Mutations in a minibinder against a bacterial DUF1018 domain-containing protein

Target, a bacterial DUF1018 domain-containing protein: MLDHKKLAVIHIVKKELKISEQEYRDTLEKISGVRSAKDLDNSDFQRLMRYFAKSGHYRASREGITFRQRMYIKHLLQDLAWDATHYTNFLKKYYKISETEALSKKEAGKVIESLKHILAGRK

Starting minibinder: DDEEEEFFSSPEELEIVKETLIELIEELAEEEGFDPEDVRELIREIKSGGLTPSQVIRLFMDFLRSQ

A model of the two together, with the target as the first chain:
Amino acid sequence: MLDHKKLAVIHIVKKELKISEQEYRDTLEKISGVRSAKDLDNSDFQRLMRYFAKSGHYRASREGITFRQRMYIKHLLQDLAWDATHYTNFLKKYYKISETEALSKKEAGKVIESLKHILAGRK
Amino acid sequence: DDEEEEFFSSPEELEIVKETLIELIEELAEEEGFDPEDVRELIREIKSGGLTPSQVIRLFMDFLRSQ
Repeated sequence: MLDHKKLAVIHIVKKELKISEQEYRDTLEKISGVRSAKDLDNSDFQRLMRYFAKSGHYRASREGITFRQRMYIKHLLQDLAWDATHYTNFLKKYYKISETEALSKKEAGKVIESLKHILAGRK
Repeated sequence: DDEEEEFFSSPEELEIVKETLIELIEELAEEEGFDPEDVRELIREIKSGGLTPSQVIRLFMDFLRSQ
């Protein structure tokens, strides 16, 4: 029987991905052969989490910003000493979005180059 | 459904999420051979604070997708 903490994580992910109850139950059955998360073992839990991360349910599909790009942006913002408001305004002005998570992989590359340029110019 | 939302709104739930995801990351890194530097960066970010449960989950998901 799956650990209570892992059950909590699964439910949070289900909520974040806005997965319907039907799709959720079908996904559990597809991955593990059970229809209730409490019946998963640890291996099934690992497979389920990877499935959610790589599936179309996660909006940042294969064309979204990468983890390394997110970290690079974070480090550039630290070097620039930009607060969250300044960065959010930058994203809204130039990319018409309000959060880093919404950037595509291509857009994130452009953000990185912009921030590098600003930093190199003493900002 | 409503009970799930109530369960996930407390600071204790955030710590449970962080602990569980860190354990999962370490297990997967061993099995999948993730870059140790990426793993350390992710764990540091999860632990640094200032993230909501939603933000922690999204960070984790971005990591898994990028691997």

Every structure and binding outcome described here was predicted by computation, and none was measured.

1. The first trial introduced S54L/Q67Y. In helix 3, binder Ser54 hydrogen-bonded to target Glu16, while the terminal Gln67 grazed target Lys54. The pair was predicted to be neutral, so the starting design remained the current lead. Leu54 packed against target Glu16, perhaps compensating for the lost hydrogen bond, and Tyr67 stayed peripheral.

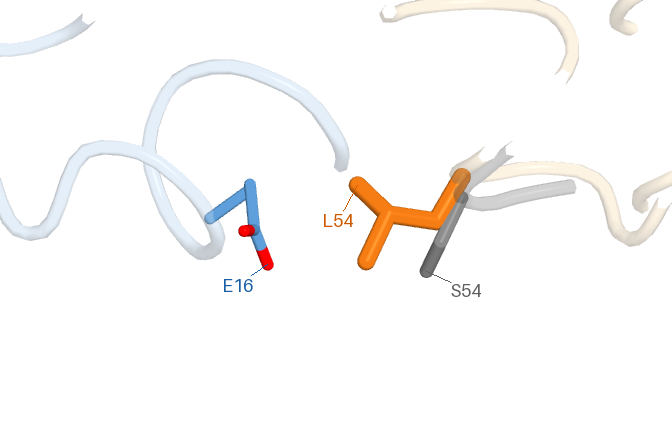
S54L beside target Glu16, with the old side chain gray, the new one orange and the target blue. Throughout, dashed lines are the polar contacts of just the one model drawn; a bond that most other predictions lack is treated as absent in the text.

2. P53I replaced a helix 3 proline that had no consistent target contact. Predicted affinity rose, and the variant became the current lead. Ile53 only brushed target Ile12, and salt bridges to target Arg50 and Glu16 disappeared, so the contacts did not explain the gain. Removing proline's backbone constraint may have let the helix settle differently.

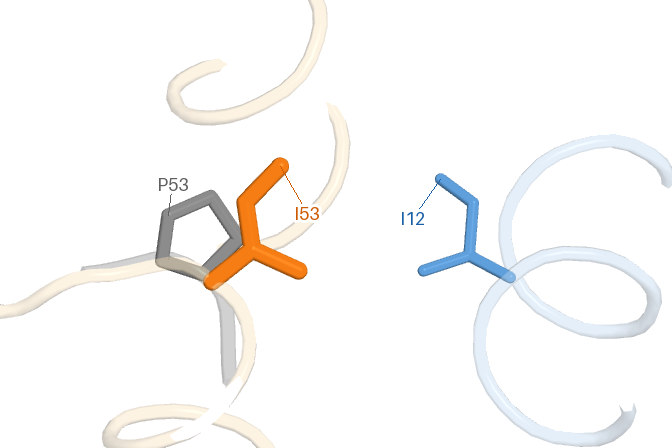
P53I near target Ile12.

3. V17I/E45D changed Val17 in helix 1, which rested on target Ile12, and Glu45 in helix 2, which lay against target Met71 and formed a salt bridge with Lys74. The variant ranked lower and was dropped. Ile17 additionally reached target Ala8 and Val9, while Asp45 paired with target Arg70 and Lys74 but lost the packing. Either crowding at position 17 or shorter reach at 45 could have been responsible.

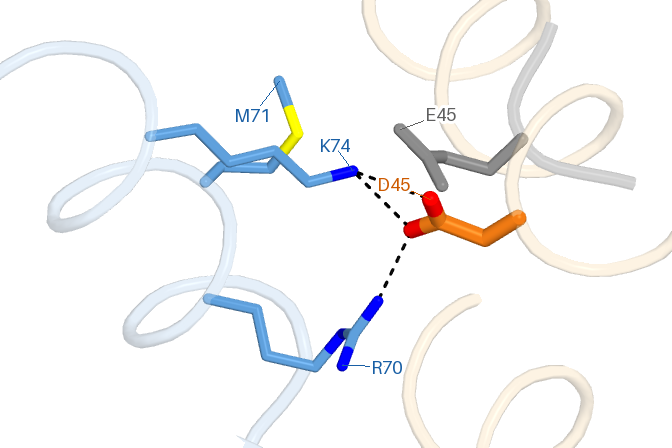
E45D with target Arg70, Met71 and Lys74.

4. T20V/L24K/F60L altered three packing residues. Thr20 touched target Lys6 and Val9, Leu24 lay against target Phe45, Gln46 and Met49, and Phe60 met the same methionine. Predicted affinity fell sharply, and the mutations were discarded. The binder could no longer be placed reliably. A charged lysine on a largely hydrophobic patch was a plausible cause, though it was not tested alone.

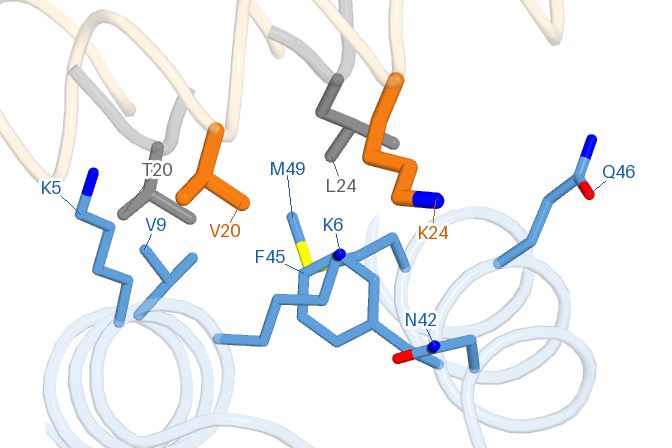
T20V/L24K with target Lys6, Val9, Phe45, Gln46, Met49 and their neighbors.

5. In E5H/E27V, Glu5 of the N-terminal loop had skimmed target His11, and Glu27 of helix 1 had hydrogen-bonded to target Asn42 and Gln46. The ranking hardly moved, and the current lead stood. His5 packed against target Ala8 and His11, whereas Val27 gave up the hydrogen bonds. Gain and loss may have cancelled.

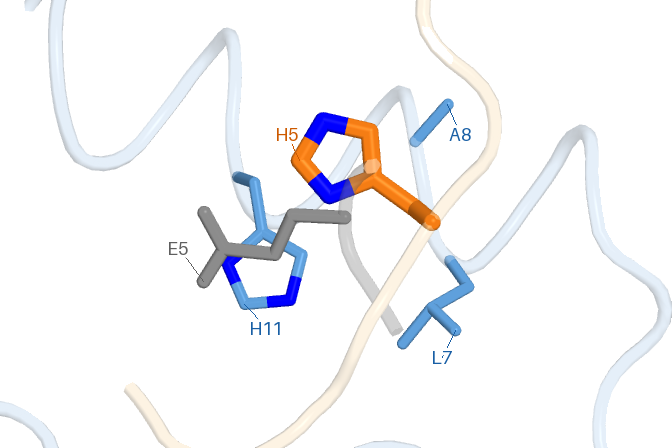
E5H with target Leu7, Ala8 and His11.

6. E45Q/L59V removed the charge of Glu45, which contacted target Met71 and Lys74, and shortened Leu59 in helix 3, which leaned on target Phe67. The pair was predicted to be neutral and was not kept. Gln45 packed against and hydrogen-bonded to target Arg70, which Val59 just reached. Binder Glu37 took over the contacts with target Met71 and Lys74, possibly cushioning the change.

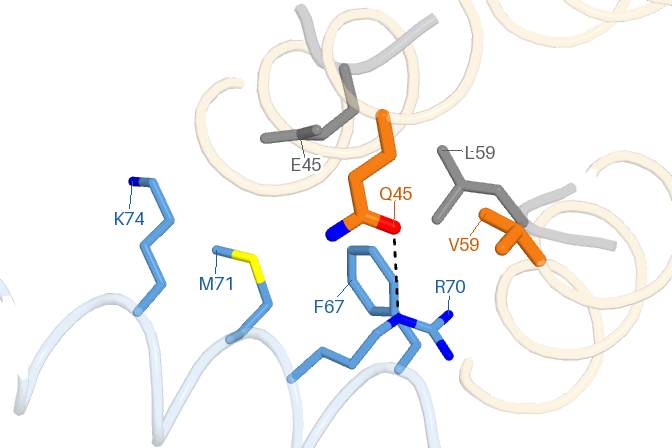
E45Q/L59V with target Phe67, Arg70, Met71 and Lys74.

7. F7W/I16R/L42F replaced Phe7 in the N-terminal loop, Ile16 in helix 1 and Leu42 in helix 2, which touched target His4, Lys5 and Phe67, respectively. By the model, the variant was less likely to bind, and it was set aside. Trp7 shifted to target Ala8, Phe42 stayed on target Phe67, and Arg16 found no lasting partner. Repulsion between that arginine and target Lys5 may have contributed.

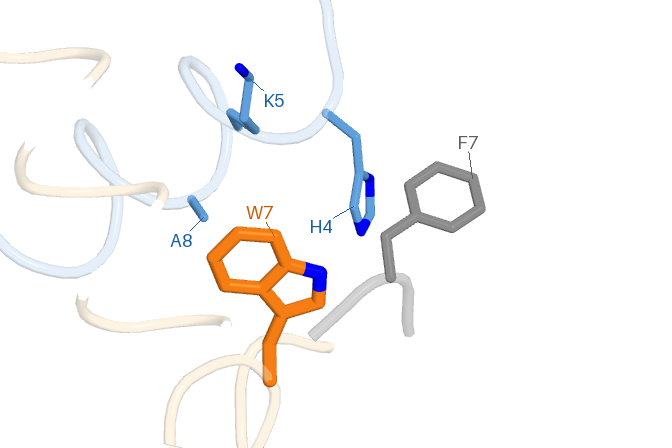
F7W with target His4, Lys5 and Ala8, the old binder overlaid on the new pose.

8. D35E/R44W lengthened loop residue Asp35, which formed a salt bridge with target Arg68, and replaced Arg44 in helix 2, which had no regular target contact. Predicted affinity was about the same, leaving the current lead in place. Glu35 and Trp44 made only glancing contact with target Arg68 and Lys74, respectively, suggesting that the salt bridge was dispensable.

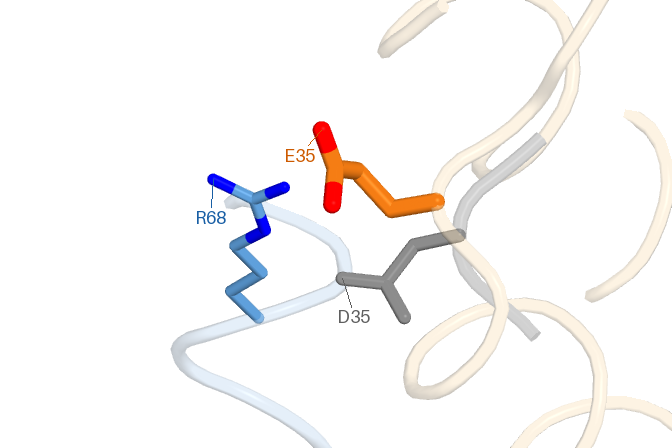
D35E beside target Arg68.

9. F7M/D35L exchanged the ring that rested on target His4 and the carboxylate that paired with target Arg68. The variant ranked level with the current lead and was not adopted. Met7 had no persistent contact, and Leu35 scarcely reached target Arg68. Neither original interaction appeared essential, although new contacts from binder Glu3 may have compensated.

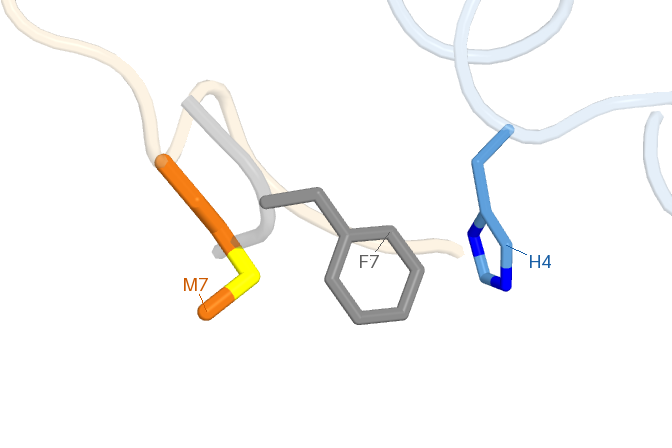
F7M near target His4.

10. D2E/E3D swapped two acidic residues of the N-terminal loop. Asp2 had engaged target Arg25 and Ser36, and Glu3 target Ser36 and Ala37. The swap was predicted to be neutral and was not carried forward. Glu2 lost the salt bridge to target Arg25 but packed against Lys38, while Asp3 hydrogen-bonded to target His11. The loop seemed able to trade partners at little cost.

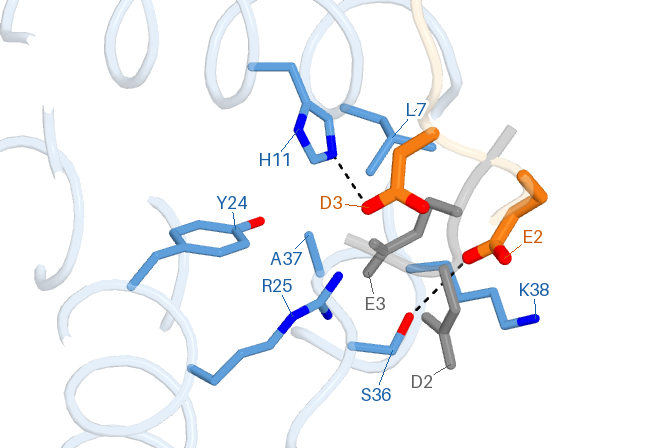
D2E/E3D among target residues including His11, Arg25, Ser36, Ala37 and Lys38.

11. E3Y/S66W put aromatic rings near both ends of the binder. Glu3 had contacted target Ser36 and Ala37, and Ser66 had brushed target Thr66 and Phe67. Predicted affinity held steady, and the current lead was retained. Neither ring settled on the target, which probably explained why the extra bulk added nothing.

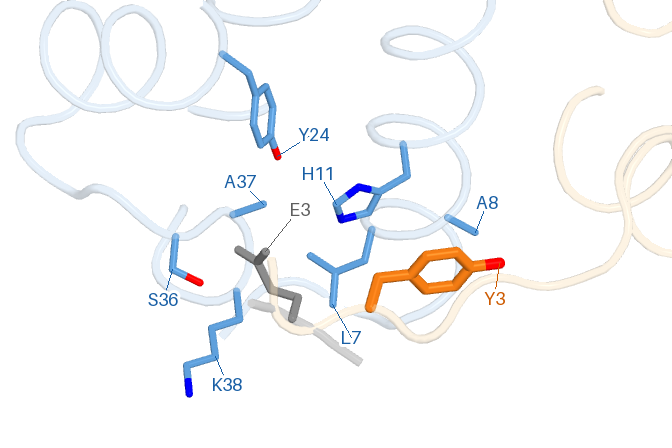
E3Y with target His11, Ser36, Ala37 and nearby residues.

12. E4Y/F34K changed two loop residues. In the current lead, Glu4 lacked a stable target contact, and Phe34 grazed target Arg50. The pair was predicted to be beneficial and was carried forward. Tyr4 packed against target Ala8 and His11. Lys34 had no steady partner, but binder Leu28 now packed against target Arg50, and binder Glu31 and Glu32 formed salt bridges with it. Either region could have supplied the gain.

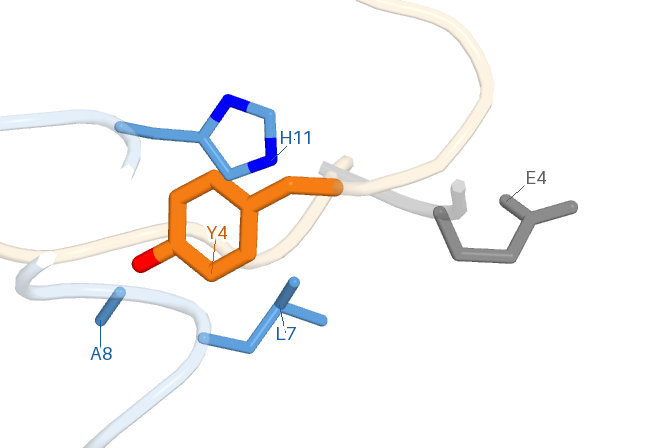
E4Y with target Leu7, Ala8 and His11.

13. R58F/D62F replaced two charged helix 3 residues that hydrogen-bonded with target Tyr58, in Arg58's case through the backbone. The ranking was essentially unchanged, and neither mutation was kept. Both rings packed against target Glu101, and Phe62 also reached target Ile65, Thr66, Phe67 and Arg70. This broader packing may only have offset the lost hydrogen bonds and the lost contact between binder Phe60 and target Met49.

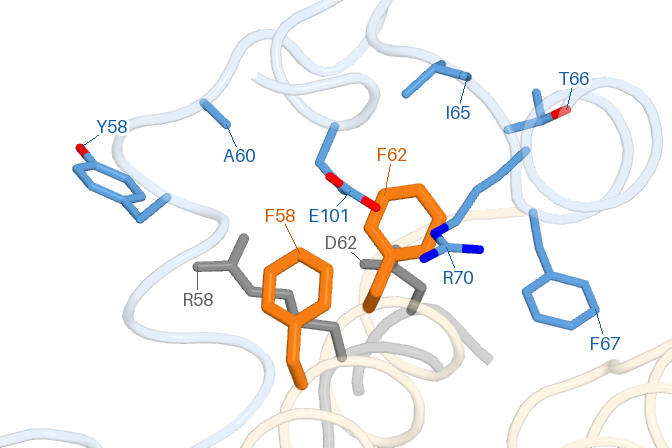
R58F/D62F with target residues including Tyr58, Ile65, Phe67, Arg70 and Glu101.

14. In E3D/T20V/D62N, Glu3 had contacted target His11, Arg25, Ser36 and Ala37, Thr20 had rested on target Lys6, Val9 and Phe45, and Asp62 had hydrogen-bonded to target Tyr58. The variant ranked higher and became the current lead. Asp3 moved to target Lys38, Val20 added target Lys5, and Asn62 added a hydrogen bond to the backbone of target Glu101. Valine plausibly suited the nonpolar patch, and an amide can donate a hydrogen bond where a carboxylate cannot, but no mutation was isolated. The result also suggested that T20V alone had not caused the drop in trial 4.

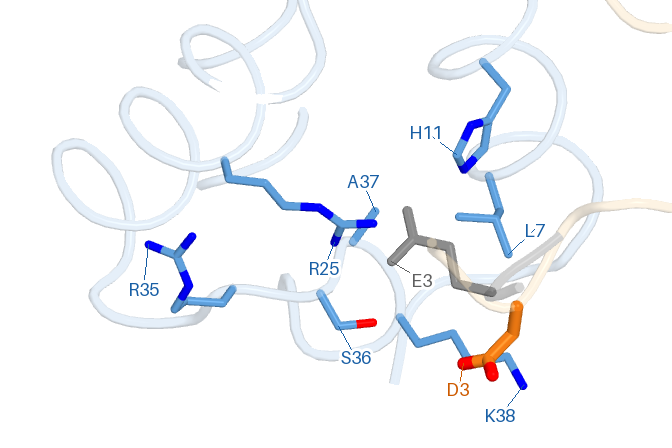
E3D with target His11, Arg25, Ser36, Ala37, Lys38 and their neighbors.

15. E27A/E32Q removed two charges from helix 1, where Glu27 hydrogen-bonded to target Gln46 and Glu32 formed salt bridges with target Arg50 and Lys54. Predicted affinity was lower, and the pair was rejected. Both replacements made only faint contact, and binder Leu28 lost its packing. Since valine at position 27 had been tolerated in trial 5, the charge at 32 was a reasonable suspect, although trial 2 had improved despite losing its bridge to target Arg50.

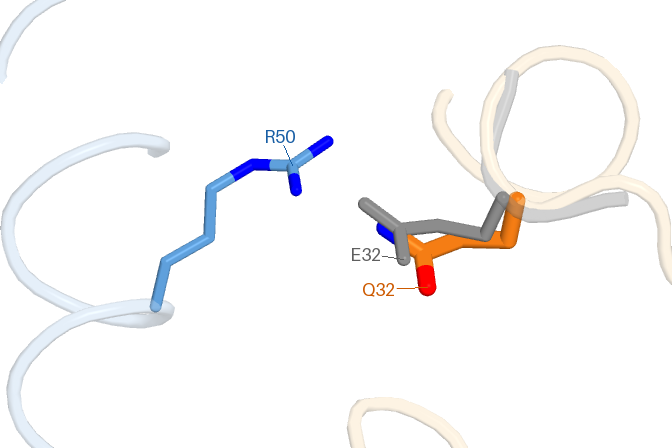
E32Q beside target Arg50, the old binder overlaid on the new pose.

16. L21F/L28F enlarged two helix 1 leucines. Leu21 lightly touched target Val9 and Met49, and Leu28 lay against target Gln46 and Arg50. The pair was predicted to be deleterious and was dropped. Phe21 packed against target Val9 and Val13, and Phe28 kept the leucine's partners. However, binder Leu24 lost target Gln46 and binder Glu32 lost its bridge to target Lys54, so the rings may have displaced their neighbors.

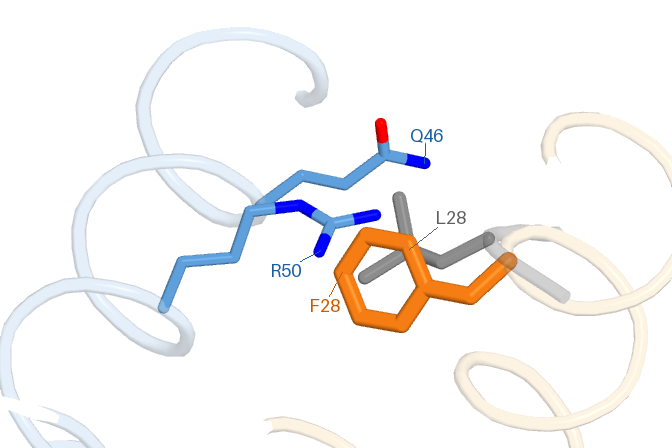
L28F with target Gln46 and Arg50.

17. D1N/N62D changed the terminal Asp1, which skimmed target Glu21 and Arg25, and reverted Asn62, which hydrogen-bonded to target Tyr58 and the backbone of target Glu101. Predicted affinity fell, so the current lead stayed. Asn1 hydrogen-bonded to target Glu21 and Arg25, while Asp62 kept target Tyr58 but lost the backbone bond. Together with trial 14, this pointed toward asparagine over aspartate at 62, though neither trial changed that position alone.

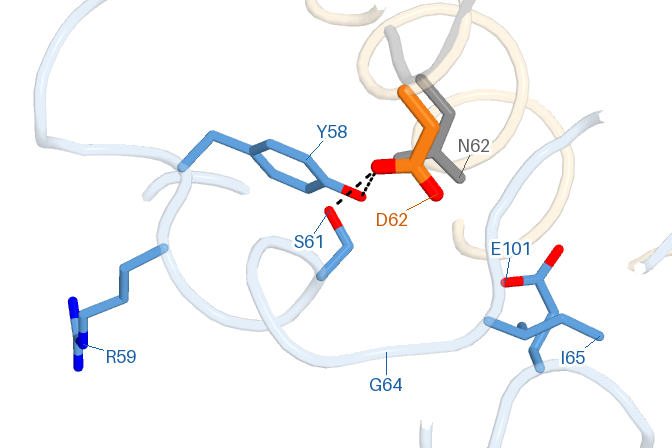
N62D with target Tyr58, Glu101 and surrounding residues.

18. L28S put a small polar side chain in place of the leucine lying against target Gln46 and Arg50. The variant was less likely to bind, by the model, and was not kept. Ser28 hardly reached target Arg50, and binder Arg58, Met61 and Asn62 each lost an interaction with target Tyr58. Leucine probably helped seat the binder, with effects extending to helix 3.

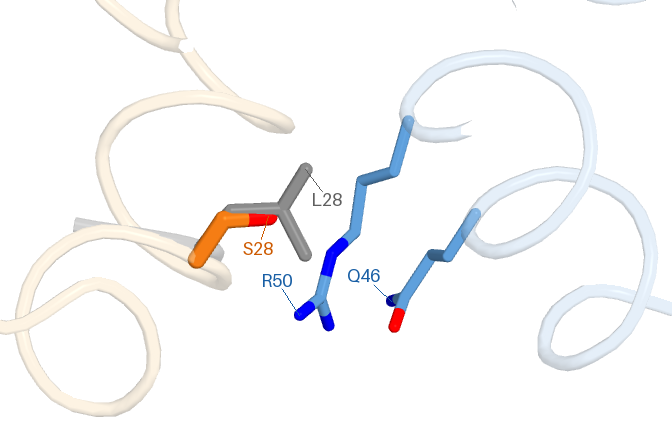
L28S with target Gln46 and Arg50.

The best design overall came from trial 14 and carried E3D/E4Y/T20V/F34K/P53I/D62N. It ranked far higher than the starting design, and its interface was predicted with confidence.

Final minibinder: DDDYEEFFSSPEELEIVKEVLIELIEELAEEEGKDPEDVRELIREIKSGGLTISQVIRLFMNFLRSQ

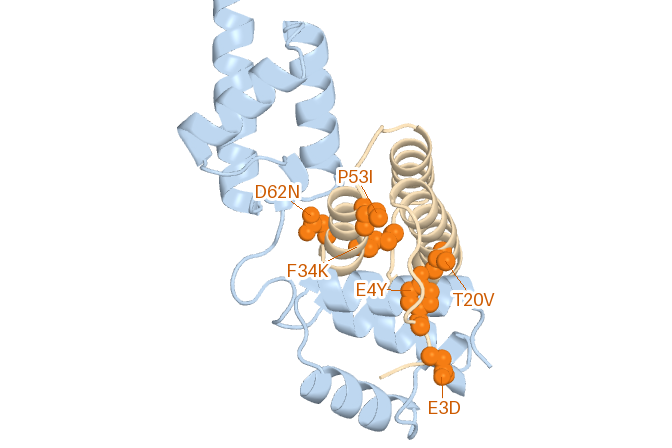
The final complex, with the target pale blue, the binder pale orange and side chains that differ from the start as orange spheres.

The predictions favored a binder with medium-sized hydrophobic side chains along helix 1: Val20 on target Val9 and Phe45, Leu24 on target Phe45 and Met49, and Leu28 on target Gln46 and Arg50. Acidic residues bordered this surface, with binder Glu31 and Glu32 pairing with target Arg50, and Glu45 of helix 2 with target Arg70 and Lys74.

In helix 3, isoleucine was preferred to proline at 53. Binder Ile57, Phe60, Met61 and Leu64 covered target Val13, Met49, Phe52 and Ala53, though none was tested alone. An amide at 62, linking target Tyr58 and the backbone of target Glu101, and an aromatic ring at 4, against target His11, each belonged to a favored combination.

The predictions argued against serine at binder position 28. With less certainty, because the mutations came in groups, they also disfavored positive charges at 16 and 24, aromatic bulk at 21 and 28, loss of the charge at 32, and isoleucine at 17 together with aspartate at 45. Most mutations in the binder's terminal loops, and those at 35, made little predicted difference.